# Shaping a helical minibinder against a Fur family regulator

This site on a Fur family transcriptional regulator from Bacteroidales poses a problem of mixed chemistry. Phenylalanine and leucine side chains lie among hydroxyl groups and charges of both signs, so a binder must cover greasy surface without stranding polar groups away from water. All structures and outcomes here come from computation, and none has been checked at the bench.

Target sequence: MNSIDSNKAEEMLKQKGVRPTANRILILKTLHNEHRPMSLSTMETILLPMDKSSIFRVLTLFLEHDIVHAFEDGKGALNYELCSHHDSHDHTAGHAHFYCEKCTRTFCLNDIPVEHVDLPDGFKANSLSFIIKGECPECSRRK

Starting 75-residue binder: PSLKERILEKVREGKDYLKAFELFADYFERNPKFALNMKPHLREQMRELEENGMEKALEAFLEHYDEVMRIVEAQ

The predicted pose of the binder on its target:
């Protein structure tokens, strides 16, 4: 049930230069314990009664401090997920994501790495999205 | 009216900074290209929020709005 507790979440925030507050701790724990990327709307649903503006401000702070990164999901909406400690300065490294067209969930495929790509001179990457679209195992078994 | 005009209306006429941020948050979620192109500008905006409050932070967010929109629309 409890993948990380509040003391661990506080430590993680401090290591990234973020002052721990109750909302920041709760949002970090939610991102960690859900084990999947989440949109702002999804987080709002989980974190009731925390208001959307408060969640957005925390996510924006986490984005600035490299606690999370953001990417476009298979529906064309912005999603957030925790950065691993191996995502230091290369925002193009990571893992594949899977979008289920049936249930509209996005899954992290942590065991499928996204290979680094060399860009031509003058091209700078701000993000990389590697998304596979299809039907997840649960939706495939449902008839 | 544009997103910028709607946000400014909430700020200047009613000082409803929470609603202004909600409009911005909704736009970010639905417009990933805008959000990802805004990311390089977020450091100063978040500092303004922590030090000088929501009005100054929102002004900092809007400072780069037109530049980022022009980049996104050119794509």
């Amino acid at each position: 049930m409890n993948s990380i507790d509040s003391n661990k979440a506080e430590e993680m925030l401090k290591q990234k230069g973020v002052r721990p507050t109750a909302n920041r701790i709760l949002i970090l724990k939610t991102l960690h314990n859900e084990h999947r990327p989440m949109s702002l709307s999804t987080m709002e649903t989980i974190l009731l009664p925390m208001d959307k503006s408060s969640i957005f401000r925390v996510l924006t702070l986490f984005l600035e401090h490299d606690i999370v990164h953001a990417f476009e999901d298979g529906k064309g909406a912005l999603n957030y997920e925790l950065c691993s400690h191996h995502d230091s300065h290369d925002h193009t490294a990571g893992h594949a994501h899977f979008y289920c067209e049936k249930c509209t969930r996005t899954f992290c495929l942590n065991d499928i790495p996204v290979e680094h790509v060399d860009l031509p001179d003058g091209f700078k990457a701000n993000s990389l999205s590697f998304i596979i679209k299809g039907e997840c195992p649960e939706c495939s078994r449902r008839k | 009216p544009s997103l910028k005009e709607r946000i400014l209306e909430k700020v200047r006429e009613g000082k409803d900074y929470l609603k202004a941020f909600e409009l911005f948050a909704d736009y970010f979620e639905r417009n990933p290209k805008f959000a990802l192109n805004m990311k390089p500008h977020l450091r100063e905006q978040m500092r303004e929020l922590e030090e000088n409050g929501m009005e100054k932070a929102l002004e900092a967010f809007l400072e780069h709005y037109d530049e980022v929109m022009r980049i996104v629309e050119a794509q």

Mutations are always in the binder, and target residues are marked as such. Each variant is compared with the working design, the best so far.

## 1. Glu50→Arg

Glu50, on helix 3, forms a salt bridge with target Arg24. The calculation disfavors reversing its charge, and the variant cannot be placed reliably. Arginine probably turns an attraction into a repulsion.

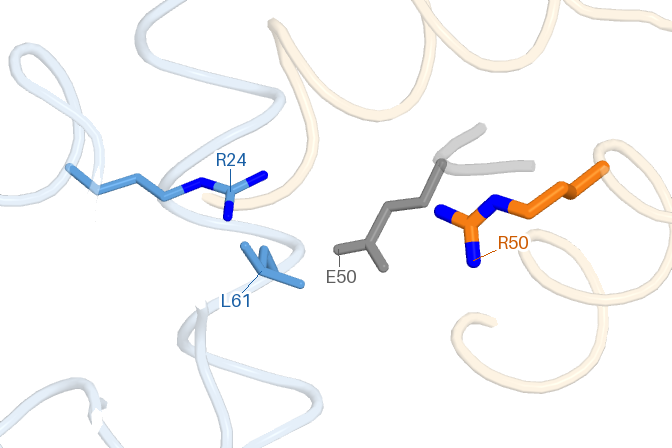
Glu50→Arg on the earlier pose, with the old side chain gray, the new one orange, and target Arg24 and Leu61 blue. Here and below, any dashes link polar atoms that lie close in one sampled model; the description keeps to bonds found in a majority of the models.

## 2. Leu18→Glu/Phe24→Ile/Met54→Leu

On helix 2, Leu18 grazes target Asp51, Ser53 and Arg57, while Phe24 rests on target Phe56. Met54, on helix 4, just reaches target Arg57. By the model, this variant is far more likely to bind, and it becomes the working design.

Glu18 hydrogen-bonds to target Ser53 and pairs with target Arg57, despite the nearby negative charge of target Asp51. Leu54 lies against that arginine, and Ile24 keeps its predecessor's contact. The new polar bonds plausibly help, but no mutation can be credited alone.

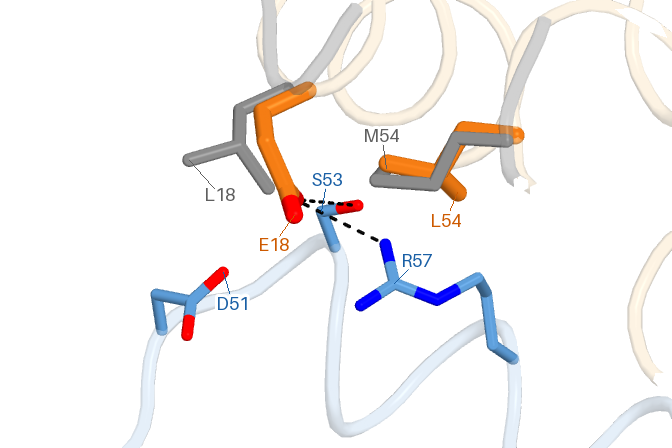
Leu18→Glu/Met54→Leu beside target Asp51, Ser53 and Arg57.

## 3. Ala25→Glu/Glu29→Ile/Pro40→Thr

On helix 2, Ala25 nestles against target Lys52 and Phe56, and Glu29 hydrogen-bonds to target Ser39, Ser41 and, backbone to backbone, Leu78. Pro40, on helix 3, skims target Asn126. The combination is computed to be strongly unfavorable, with no dependable pose. Crowding at position 25 or lost hydrogen bonds at 29 could be responsible.

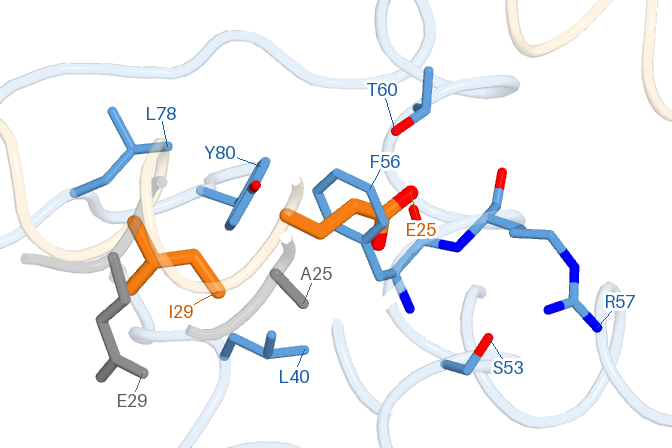
Ala25→Glu/Glu29→Ile on the earlier pose, near target Leu40, Phe56 and Leu78.

## 4. Leu42→Gln

Leu42, on helix 3, presses against target Thr60. With glutamine, the model finds binding much less likely. Gln42 holds no stable contact, and neighboring packing shifts. The threonine's methyl group may need a nonpolar partner here.

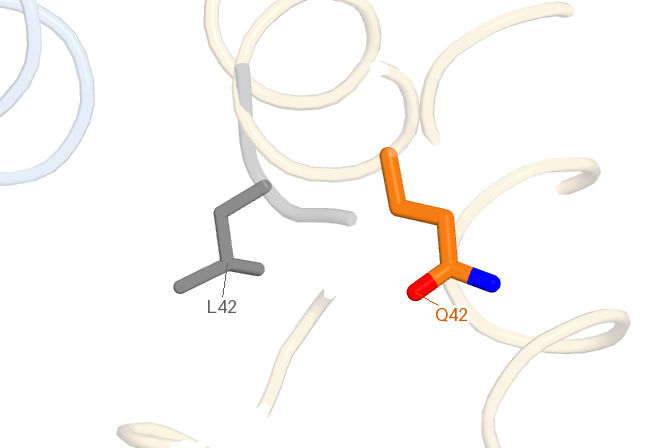
Leu42→Gln with the old binder overlaid on the new pose and no target residue close enough to draw.

## 5. Glu29→Gln

Glu29 bonds to the hydroxyls of target Ser39 and Ser41, and to the latter's backbone. Its amide counterpart is heavily disfavored by the calculation. Gln29 keeps that backbone bond but loses both hydroxyl bonds and the main-chain link to target Leu78. Since size hardly changes, the site seems to want a carboxylate, which accepts hydrogen bonds at both oxygens.

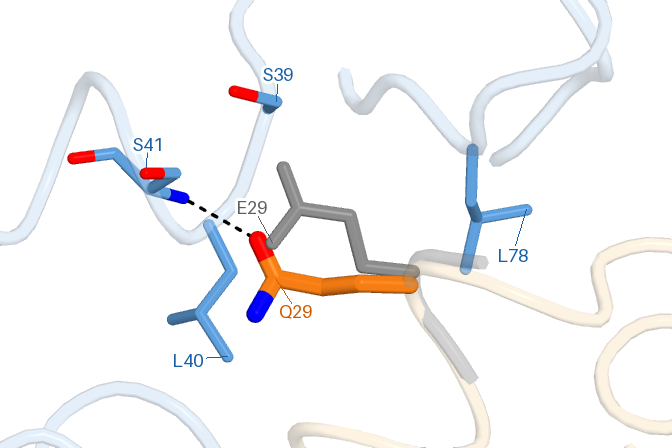
Glu29→Gln with target Ser39, Leu40, Ser41 and Leu78.

## 6. Glu29→Phe/Arg30→Ser/Pro40→His

Glu29 engages the target serines, whereas Arg30 and Pro40 only brush target Gly76 and Asn126, respectively. This variant is far less likely to bind, by the model, and its placement is uncertain. Losing the carboxylate may be explanation enough.

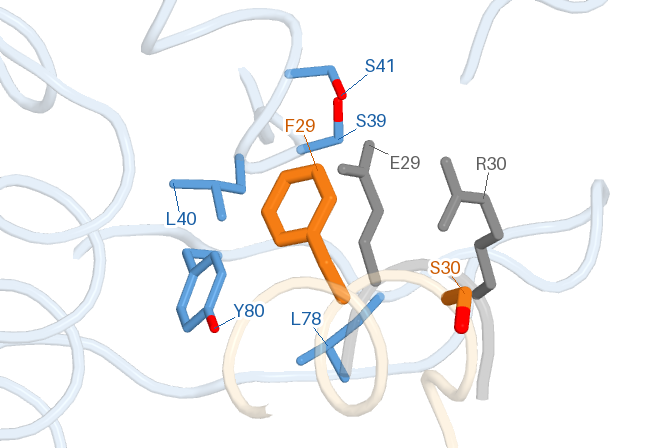
Glu29→Phe/Arg30→Ser on the earlier pose, near target Ser39, Ser41 and Leu78.

## 7. Pro32→Gln

Pro32, early in helix 3, fits against target Glu72, Gly76 and Leu78. The calculation strongly disfavors glutamine and yields no trustworthy pose. Proline's compact, rigid ring probably fits this surface while also setting the start of the helix.

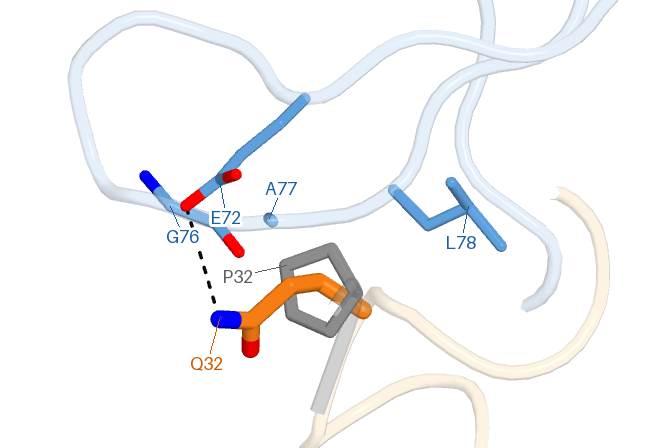
Pro32→Gln beside target Glu72, Gly76, Ala77 and Leu78.

## 8. Glu29→Thr/Leu42→Ser/Arg43→Tyr

Glu29 holds the target serines, Leu42 meets target Thr60, and Arg43 forms a salt bridge with target Glu64. Replacing all three is computed to be very unfavorable. The binder docks differently, with Thr29 disengaged, Ser42 on target Leu48 and Tyr43 on target Pro49. Apparently too few of the original anchors survive.

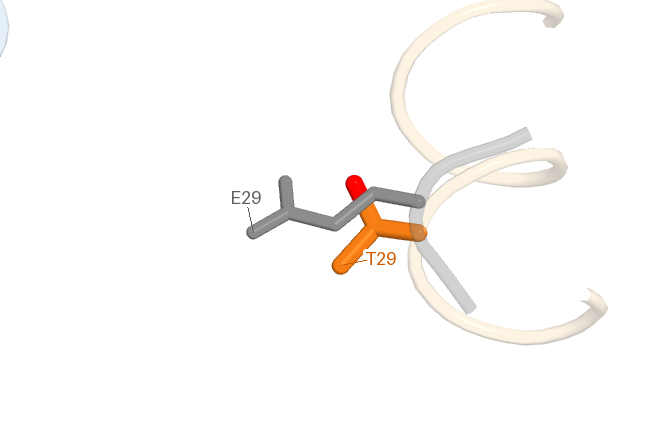
Glu29→Thr with the old binder overlaid on the new pose and no target residue within drawing range.

## 9. Phe28→Arg/Glu29→Tyr/Leu49→Gln

Phe28, next to the serine-binding Glu29, covers target Phe56 and Leu78, while Leu49 leans on target Arg57. Binding becomes much less likely in the model, and no convincing arrangement emerges. Placing a charge on greasy surface may compound the loss of Glu29.

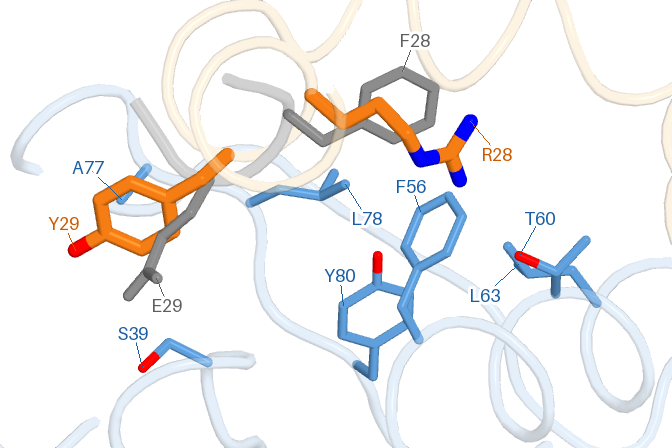
Phe28→Arg/Glu29→Tyr near target Ser39, Phe56 and Leu78.

## 10. Met46→Asn

Met46, on helix 3, lies across target Thr60 and Leu61. Asparagine is favored by the calculation and joins the working design.

Asn46 still touches target Leu61 and adds hydrogen bonds to target Glu64 and to the side chain and backbone of target Thr60. Elsewhere, Glu50 gains a salt bridge with target Arg19. A short amide probably suits this spot because it satisfies polar groups that methionine could only cover.

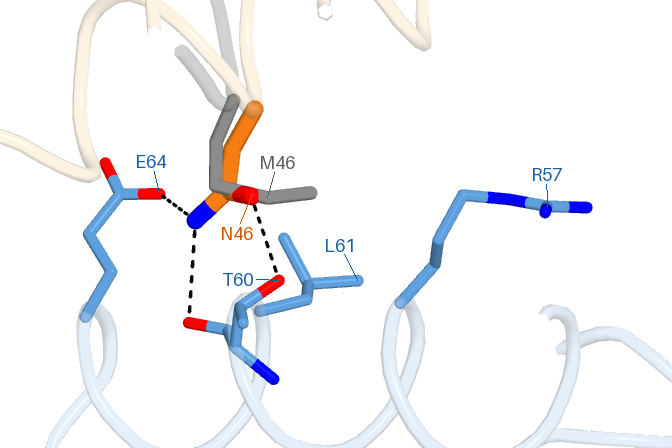
Met46→Asn among target Arg57, Thr60, Leu61 and Glu64.

## 11. Phe28→Met

Phe28 spans target Phe56 and Leu78. Methionine leaves the prediction about level and is not adopted. Met28 keeps only the phenylalanine contact, suggesting that nonpolar bulk matters more than an aromatic ring.

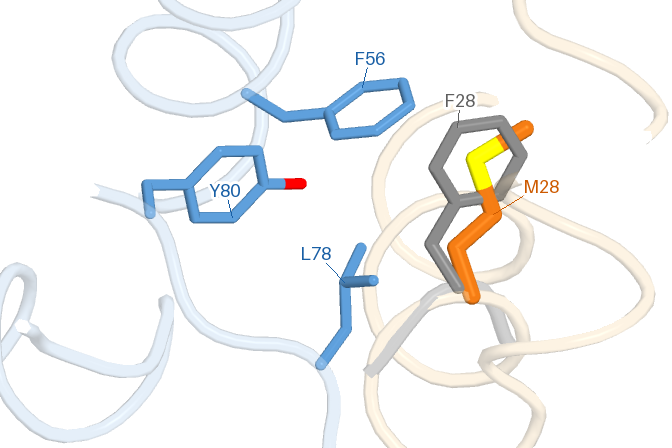
Phe28→Met with target Phe56, Leu78 and Tyr80.

## 12. Glu18→Tyr/Glu29→Tyr/Lys39→Tyr

Glu18 bonds to target Ser53 and Arg57, Glu29 to target Ser39 and Ser41, and Lys39 on helix 3 touches target Leu63. The three tyrosines are computed to be unfavorable. Tyr18 hydrogen-bonds to target Asp51 and Tyr39 to target Tyr80, while Tyr29 retains the backbone link to target Leu78. These contacts apparently cannot repay the loss of both carboxylates.

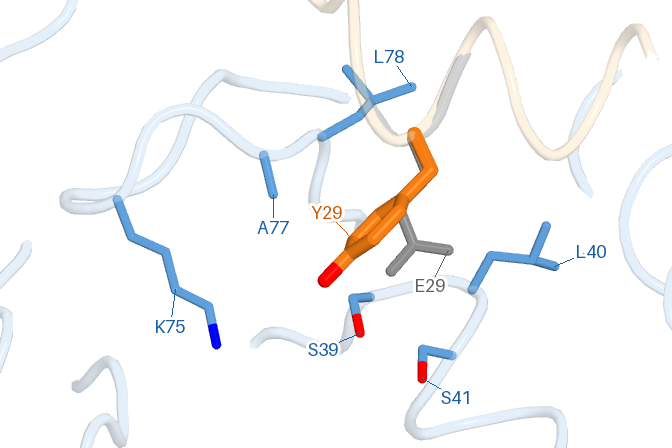
Glu29→Tyr beside target Ser39, Ser41, Ala77 and Leu78.

## 13. Phe21→Tyr/Ala25→Tyr/Pro32→His

Phe21 and Ala25 flank target Phe56, and Pro32 sits against target Gly76 and its neighbors. The model makes this variant far less likely to bind and cannot settle its position. Larger rings at the compact positions 25 and 32 may prevent a close approach.

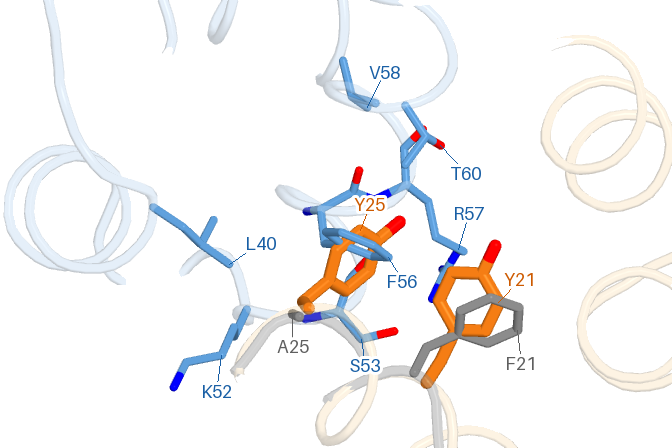
Phe21→Tyr/Ala25→Tyr on the earlier pose, near target Lys52, Phe56 and Arg57.

## 14. Asp26→Ala

Asp26, on helix 2, forms a salt bridge with target Lys52. Alanine is computed to be roughly neutral, and the working design keeps aspartate. Ala26 scarcely reaches the lysine. The bridge may be worth little because water competes for both charges.

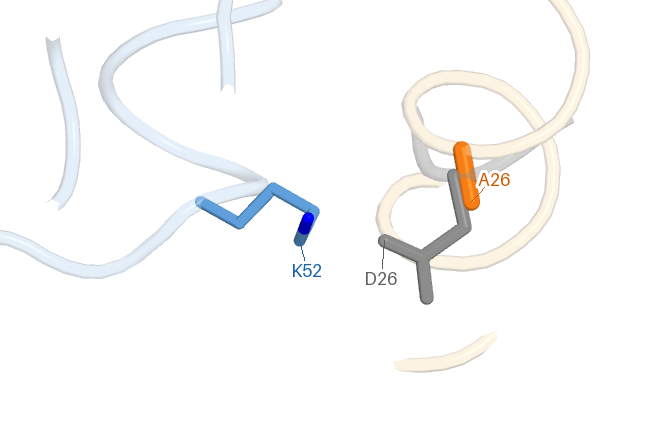
Asp26→Ala opposite target Lys52.

## 15. Phe21→Asn/Asp26→Arg/Leu42→Thr

Phe21 covers target Phe56 and Arg57, Asp26 pairs with target Lys52, and Leu42 contacts target Thr60. This set is sharply disfavored by the calculation, leaving no credible pose. Reduced nonpolar packing and repulsion from the lysine could both contribute.

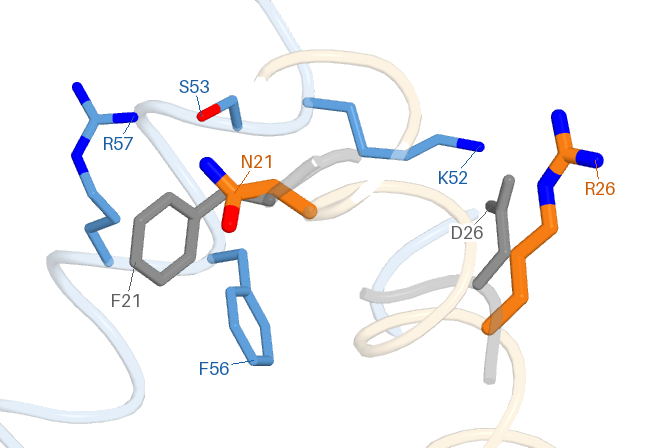
Phe21→Asn/Asp26→Arg on the earlier pose, near target Lys52, Phe56 and Arg57.

## 16. Leu54→Asp

Leu54 rests along target Arg57. By the model, the aspartate variant is about as likely to bind, so leucine stays. Asp54 forms a salt bridge with the arginine, while Glu29 loses its bond to target Ser39. Arginine offers both a hydrocarbon stem and a charged tip, and either seems a serviceable partner.

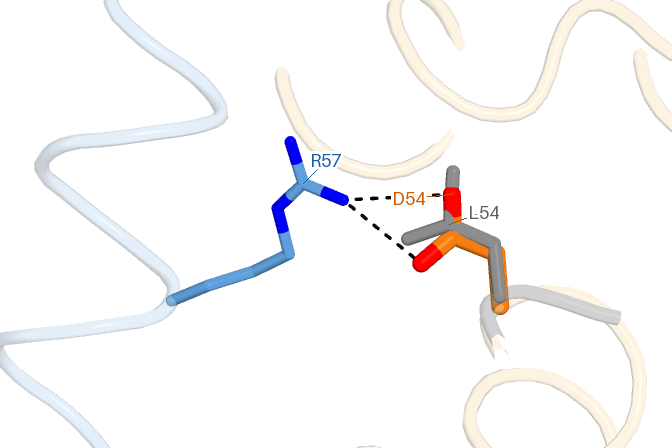
Leu54→Asp beside target Arg57.

## 17. Glu18→Leu/Asp26→Pro/Gln45→Leu

Glu18 bonds to target Ser53 and Arg57, Asp26 to target Lys52, and Gln45 on helix 3 to target Thr60. The computed effect is highly unfavorable. None of the new residues maintains a target contact. Beyond the lost polar bonds, proline may distort helix 2, since it lacks a backbone hydrogen-bond donor.

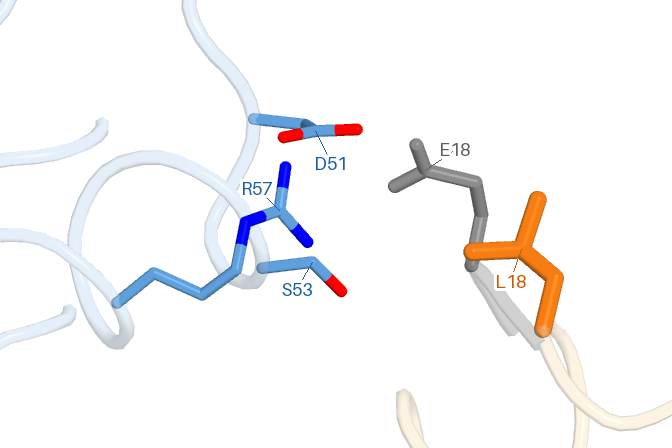
Glu18→Leu with target Asp51, Ser53 and Arg57.

## 18. Ala25→Trp/Pro32→Val/Lys39→Phe

Ala25 tucks against target Lys52 and Phe56, Pro32 against the surface around target Gly76, and Lys39 against target Leu63. The calculation strongly disfavors the trio, and the binder's placement is unresolved. Tryptophan's bulk and the loss of proline's rigidity are plausible causes.

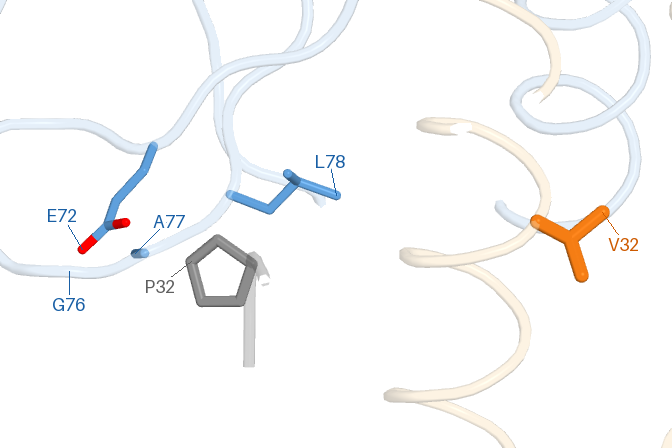
Pro32→Val on the earlier pose, near target Glu72, Gly76, Ala77 and Leu78.

## 19. Phe21→Leu/Phe28→Tyr/Leu54→Glu

Both phenylalanines contact target Phe56, and Leu54 meets target Arg57. The modelled likelihood of binding is essentially unchanged, and the mutations are not kept. Leu21 and Tyr28 preserve the packing, and Glu54 pairs with the arginine. Asn46 loses its bond to the target Thr60 side chain and Glu50 its bridge to target Arg19, so those contacts may be dispensable or offset by gains.

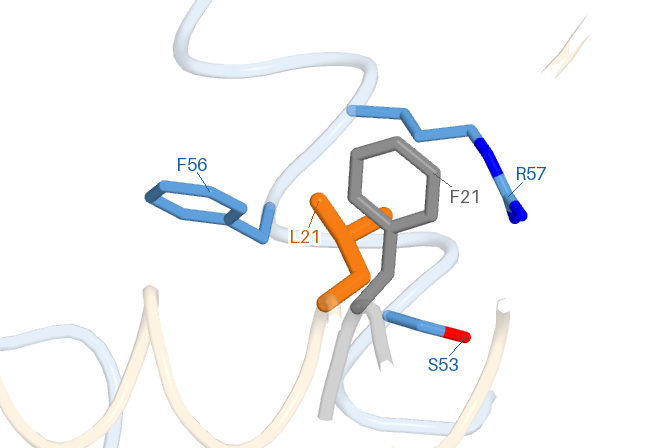
Phe21→Leu beside target Ser53, Phe56 and Arg57.

## What this target wants

The best design overall is variant 10, carrying Leu18→Glu/Phe24→Ile/Met46→Asn/Met54→Leu. By the model, it is far more likely to bind than the start.

Final sequence: PSLKERILEKVREGKDYEKAFELIADYFERNPKFALNMKPHLREQNRELEENGLEKALEAFLEHYDEVMRIVEAQ

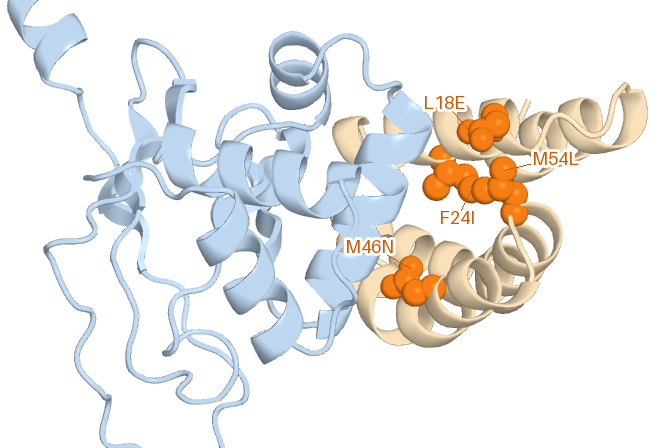
The final complex, with the target pale blue, the binder pale orange and side chains that differ from the start as orange spheres.

The predictions favor a nonpolar center surrounded by well-placed polar groups. Binder positions 21, 24 and 28 cover target Phe56 and accept more than one largely hydrophobic side chain. Single mutations argue most clearly for glutamate at 29 facing target Ser41, proline at 32 near target Gly76, leucine at 42 on target Thr60, and a short amide at 46 between target Thr60 and Glu64.

Acidic residues at 18 and 50 complement the target's arginines, and position 25 appears best kept small, although the evidence for 18 and 25 comes only from combined mutations. There is more freedom at 26, which tolerates alanine, and at 54, which takes leucine or an acid.

The calculations counsel against replacing Glu29, even with glutamine, making position 42 polar, exchanging Pro32, or putting a positive charge at 50. Less directly, they also warn against bulk at 25 and proline within helix 2.